# Editing a minibinder against a MafI family immunity protein

The target was a MafI family immunity protein from Bacteroidota.

Target sequence: MNKLNDTLNRLIEISKVLGLNDIDLNSAREYVMHNEYGLSFDTLITQLYEYDIEINIEFYELLVQIGKVLNLDENSYSFMKELIRDGKTIPKTVKDELSIVITSLKK

Starting binder sequence: SAEEKIEELFRLTAQKRAALRAGDSARVTEVARQFWDTKREAVILWKADGVSLDERREKLAPFRAV

The two are predicted to dock like this:
């Protein structure tokens, strides 16, 4: 299992905890299963944005790292900054998972 | 405009159906990329115009099966 596959699956599970609906989560999972990592990423960021789901700065940092691996210009996902709020509604479990995943990518 | 983006989403849906019937998986992938780009552009435009989440959901309802 490649690192990008694992990272996107983790992003999907984080998105679930943040409140993304199951239809979009399942669509993103199906894309990962077919090695369509770019489409999975596009699904997640577009639908999180459509539903105004709060993220934090660490979530955005993860998007930056994935975007770099996918060779995307930052303008492809920078609109997601609008979802960054004070982070008070973000569960500690999400914050802990983000720290683990981001550290993993920097290795 | 957002209306132009919706028209494009209908065209892309038809193109996706055709590519699936042809078994052309590379084409399906390309159409899907265009679909997500177009949908995102529509959402950006609607949010800039103050269109509510409920209204955006109704406008996008035909495309729920992406």

All structures and binding effects described here were computed, not measured.

## 1. V43Y

Val43, on the binder's second helix, rested against target Tyr49 and Glu50. V43Y was predicted to be very harmful and was dropped. The variant could not be placed reliably on the target, possibly because a large aromatic ring did not fit where the compact valine had.

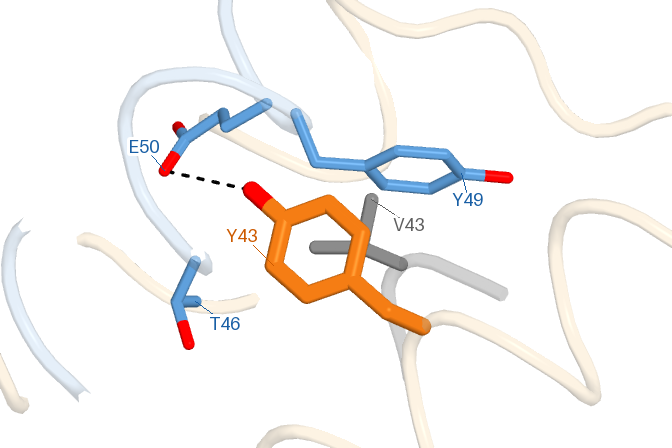
V43Y near target Thr46, Tyr49 and Glu50, with the old side chain gray, the new one orange and target residues blue. The close-ups each come from a single predicted structure, whose polar contacts are dashed; the description keeps to bonds found in a majority of the models.

## 2. T29S

T29S removed a methyl group from binder Thr29 in helix 2, which touched target Glu36 and hydrogen-bonded to it. Predicted binding hardly changed, and threonine stayed. Serine lost the packing but kept the bond, suggesting that the methyl mattered little.

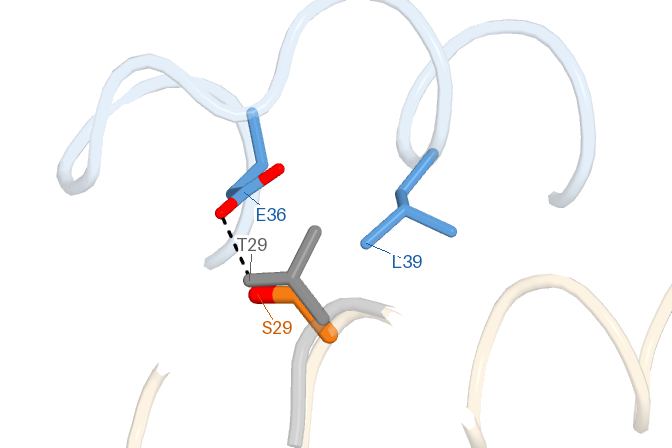
T29S beside target Glu36 and Leu39.

## 3. R64E

R64E reversed the charge of Arg64, a binder loop residue that only grazed target Ile23. Predicted binding was stronger, and this became the working design. Glu64 made no lasting contact, so the benefit may have been indirect. Target Glu50 switched its salt bridge from binder Lys39 to Arg56 and gained contact with binder Leu53.

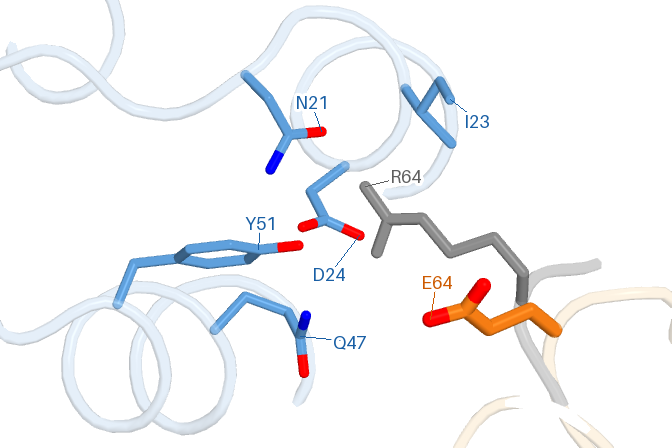
R64E with target Ile23, Asp24, Gln47 and Tyr51.

## 4. R40K+A65G

Binder Arg40, in helix 2, lay against target Phe79, while the binder's loop residue Ala65 had no steady partner. R40K+A65G was predicted to be harmless but offered no gain and was set aside. Lys40 preserved the charge and the Phe79 contact, adding a hydrogen bond to the backbone of target Ser76 without evident benefit.

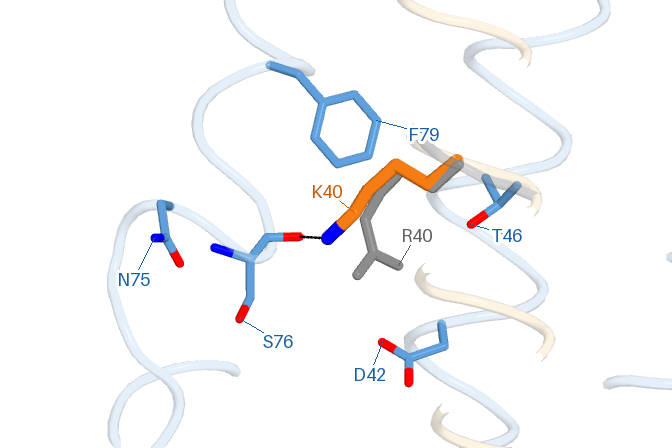
R40K among target Asp42, Thr46, Ser76 and Phe79.

## 5. T29Y+R40T+L53R

This step replaced binder Thr29, bonded to target Glu36; Arg40, against target Phe79; and Leu53 in helix 3, against target Glu50 and Tyr51. Predicted binding weakened, and the edits were discarded.

Tyr29 reached target Tyr31, Glu36 and Leu39 but lacked the hydrogen bond. Thr40 kept Phe79 and bonded to target Thr46. Arg53 merely brushed the target, and binder Arg57 lost a hydrogen bond to Tyr51. The losses perhaps outweighed the gains, though no single edit could be blamed.

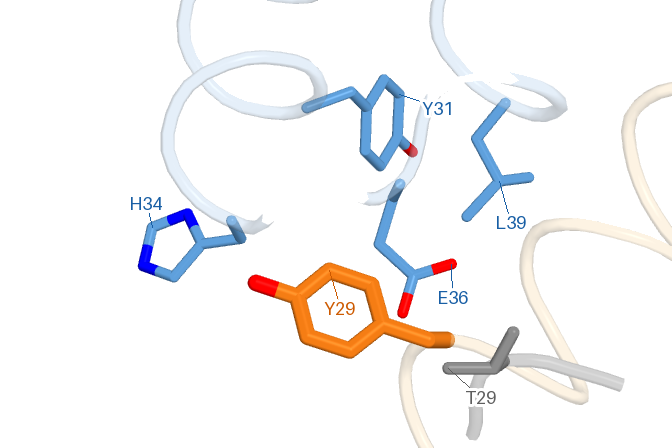
T29Y near target Tyr31, His34, Glu36 and Leu39.

## 6. A65G

A65G alone trimmed binder Ala65, which had no stable contact with the target. The edit was predicted to be harmless, without improving the working design, so alanine remained. Glycine also found no partner, consistent with a position outside the interface.

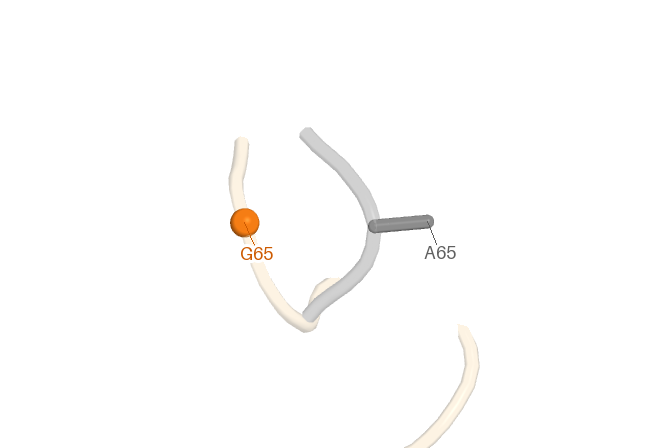
A65G, with the old binder overlaid on the new pose and no target residue close enough to draw.

## 7. F10Y+R33K+L53Q

These edits spanned three binder helices: Phe10 had no steady target contact, Arg33 touched target Leu39, and Leu53 met target Glu50 and Tyr51. Together they were predicted to be helpful and were carried forward.

Tyr10 stayed unengaged, and Lys33 retained Leu39. Gln53 gave up Glu50, kept Tyr51 and hydrogen-bonded to target Asp52. A neutral amide may have suited this acidic patch, but its effect was not isolated.

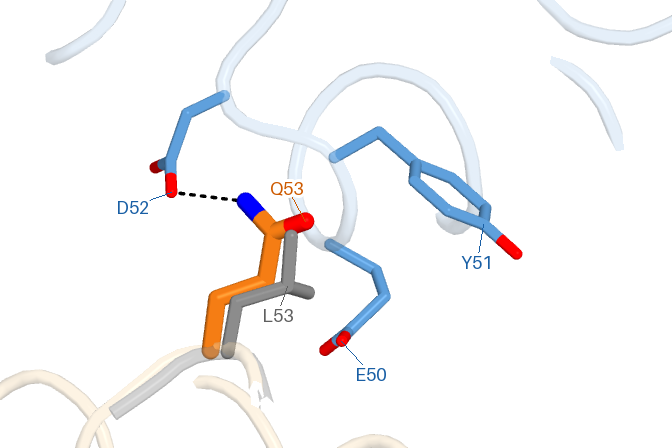
L53Q beside target Glu50, Tyr51 and Asp52.

## 8. R40K+A65G

The pair from step 4 returned on the updated working design, where Arg40 still touched target Phe79 and Ala65 lacked a partner. This time predicted binding was stronger, and both edits were kept. Lys40 again met Phe79 and bonded to the backbone of target Ser76. These contacts did not explain the different outcome, which may have depended on the edits from step 7.

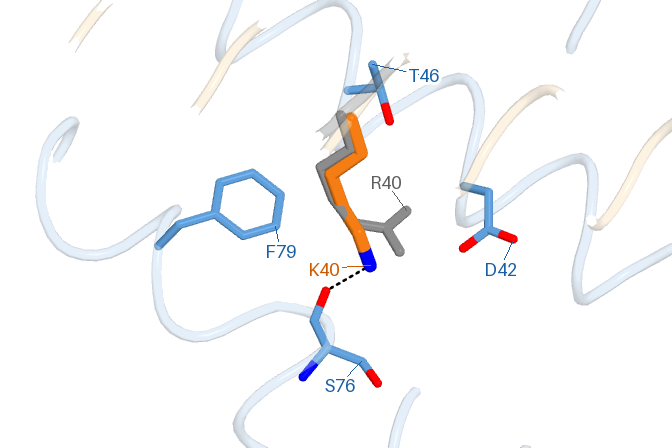
R40K with target Asp42, Thr46, Ser76 and Phe79.

## 9. K39M+K47S

Two lysines on binder helix 2 were replaced. Lys39 touched target Thr46 and hydrogen-bonded to Gln47. Lys47 lay along target Tyr49, bonded to its backbone and formed a salt bridge with target Asp52.

Predicted binding was far weaker, so both lysines stayed. No dependable bound structure emerged. Methionine has no amino group and serine is short and neutral, so lost polar anchoring was a likely cause.

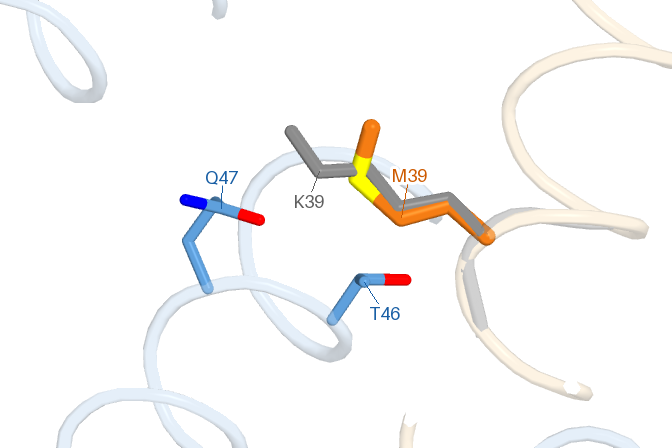
K39M overlaid on the earlier pose, near target Thr46 and Gln47.

## 10. W36S+Q53K

Trp36, on binder helix 2, covered target Asp42, Thr43, Thr46 and Gln47 and hydrogen-bonded to Tyr31. Binder Gln53 touched target Tyr51 and bonded to Asp52 and the Glu50 backbone. W36S+Q53K was predicted to be very harmful and was rejected.

Both new residues only skimmed the target. Binder Lys39 lost target Thr46 and binder Arg56 lost its bridge to Asp52, although binder Lys40 gained one to Asp42. Losing both the broad ring and the amide probably loosened the interface.

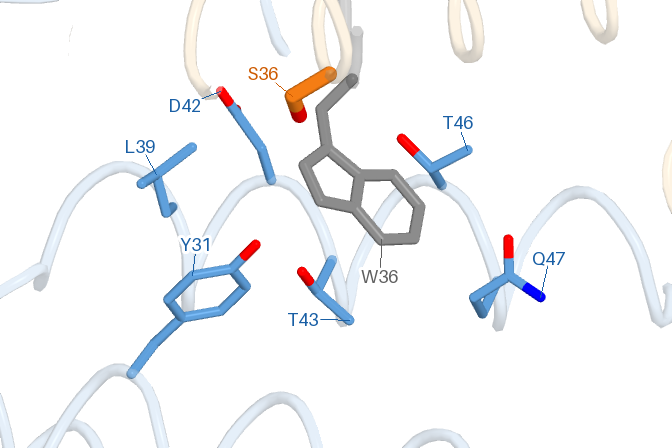
W36S facing target Tyr31, Asp42, Thr43, Thr46 and Gln47.

## 11. W36S+K40T

Binder Trp36 was again replaced, now alongside Lys40, the partner of target Ser76 and Phe79. Much weaker predicted binding left the working design unchanged.

Ser36 scarcely reached the target, while Thr40 kept Phe79 and bonded to target Thr46. Binder Lys33 gained a bridge to target Asp42, but binder Val43 and Gln53 each lost contact with an acidic partner. The edit shared with step 10 pointed to the missing tryptophan, without isolating it.

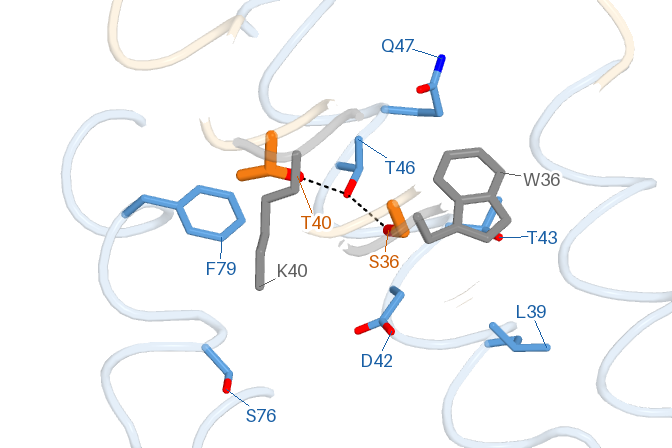
W36S+K40T near target Asp42, Thr46, Ser76 and Phe79.

## 12. W46L+R57E

Binder Trp46, in helix 2, made no persistent target contact, and Arg57, in helix 3, leaned on target Tyr51. W46L+R57E was predicted to be helpful and joined the working design.

Leu46 remained unengaged, and Glu57 kept Tyr51. Target Glu50 regained its bridge to binder Lys39 and packing with Leu60, and binder Glu64 reached target Ile23, while binder Thr29 and Gln53 lost contacts. The gain may have come from this wider resettling.

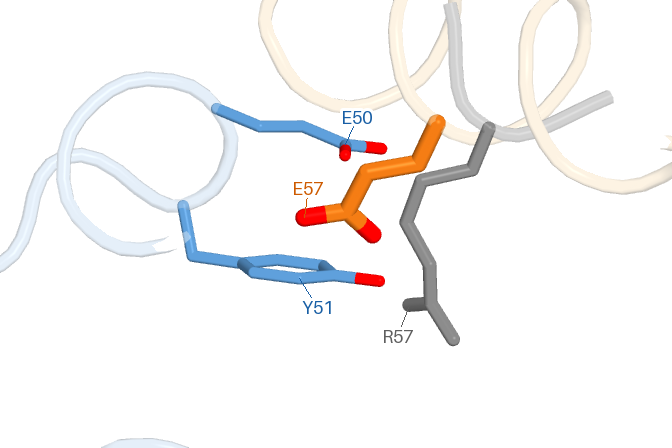
R57E beside target Glu50 and Tyr51.

## 13. A32S

A32S added a hydroxyl to binder Ala32, which sat against target Leu39 from helix 2. Predicted binding was about the same, and the edit was not kept. Serine held that contact, probably because it was still small, and binder Thr29 recovered its bond to target Glu36.

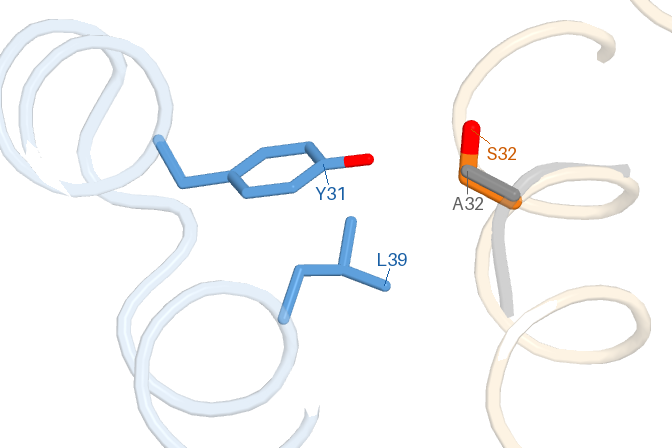
A32S near target Tyr31 and Leu39.

## 14. A32Y+W36Q

This step enlarged binder Ala32, beside target Leu39, and replaced Trp36, which spanned target Asp42, Thr43, Thr46 and Gln47. The pair was predicted to be severely harmful and was dropped. The binder's placement became uncertain. Tyrosine may have crowded Leu39, and glutamine probably could not replace the flat indole surface.

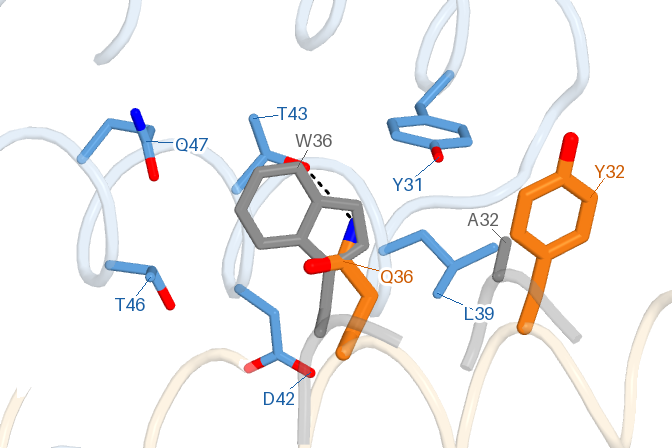
A32Y+W36Q with target Leu39, Asp42, Thr43, Thr46 and Gln47.

## 15. I44K+K47M

Ile44, on binder helix 2, touched target Tyr49 and Phe79, while binder Lys47 held target Tyr49 and Asp52. With I44K+K47M, predicted binding was far weaker, and neither edit was retained. No reliable complex was obtained. Placing a charge against aromatic rings while removing a salt bridge plausibly mismatched both sites.

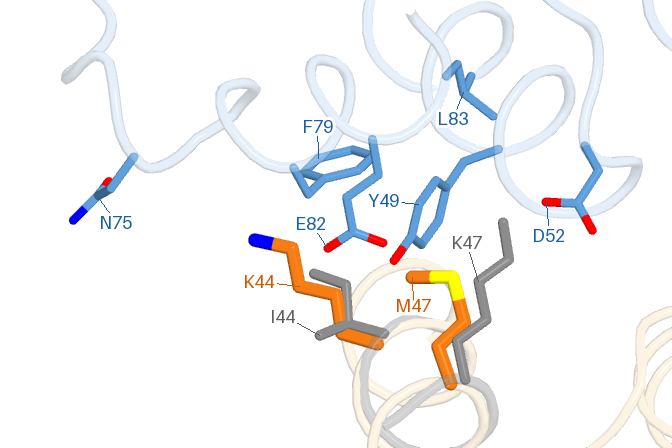
I44K+K47M overlaid on the earlier pose, near target Tyr49, Asp52 and Phe79.

## 16. D37V+L60R+E64G

These edits replaced binder Asp37 in helix 2, near the like charge of target Asp42; Leu60 in helix 3, against target Glu50; and loop residue Glu64, against target Ile23. They were predicted to be very harmful and were discarded.

Val37 and Gly64 had no steady partners. Glu50 formed bridges with binder Arg60 and Arg56 but lost the one to Lys39. Added bridges and relief of a possible repulsion looked favorable, so the contacts did not explain so large a loss.

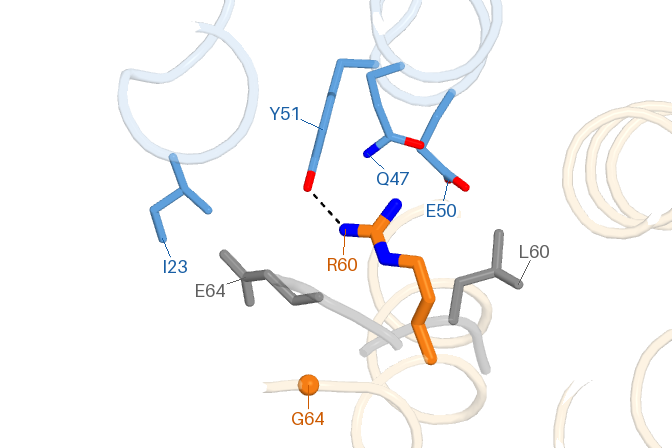
L60R+E64G near target Ile23, Gln47, Glu50 and Tyr51.

## The final design and its lessons

The best design came from step 12 and carried F10Y+R33K+R40K+W46L+L53Q+R57E+R64E+A65G. Its predicted binding was far stronger than the starting design's, with a confidently modelled interface.

Final sequence: SAEEKIEELYRLTAQKRAALRAGDSARVTEVAKQFWDTKKEAVILLKADGVSQDEREEKLAPFEGV

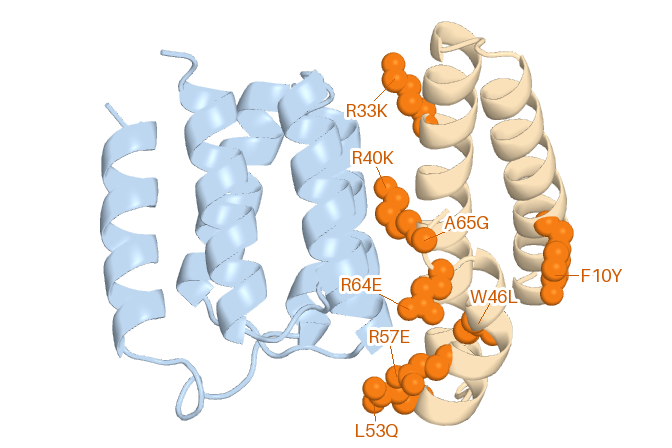
The final complex, with the target pale blue, the binder pale orange and side chains differing from the start as orange spheres.

The predictions favored an interface carried by binder helix 2: a small residue at 32 against target Leu39, a broad tryptophan at 36, and compact hydrophobic residues at 43 and 44 near target Tyr49. Lysines supplied the polar links, from 39 to target Gln47 and Glu50, from 40 to target Ser76, and from 47 to target Tyr49 and Asp52. Binder Arg56, Glu57 and Leu60 supported these from helix 3, meeting target Asp52, Tyr51 and Glu50 respectively, and glutamate was preferred to arginine at loop position 64.

The predictions disfavored a bulky ring at 43 and every combination that removed binder Trp36 or Lys47. Combinations adding positive charge at 53 or 60 also fared poorly, so nearby acidic target residues were not reason enough to add a basic side chain.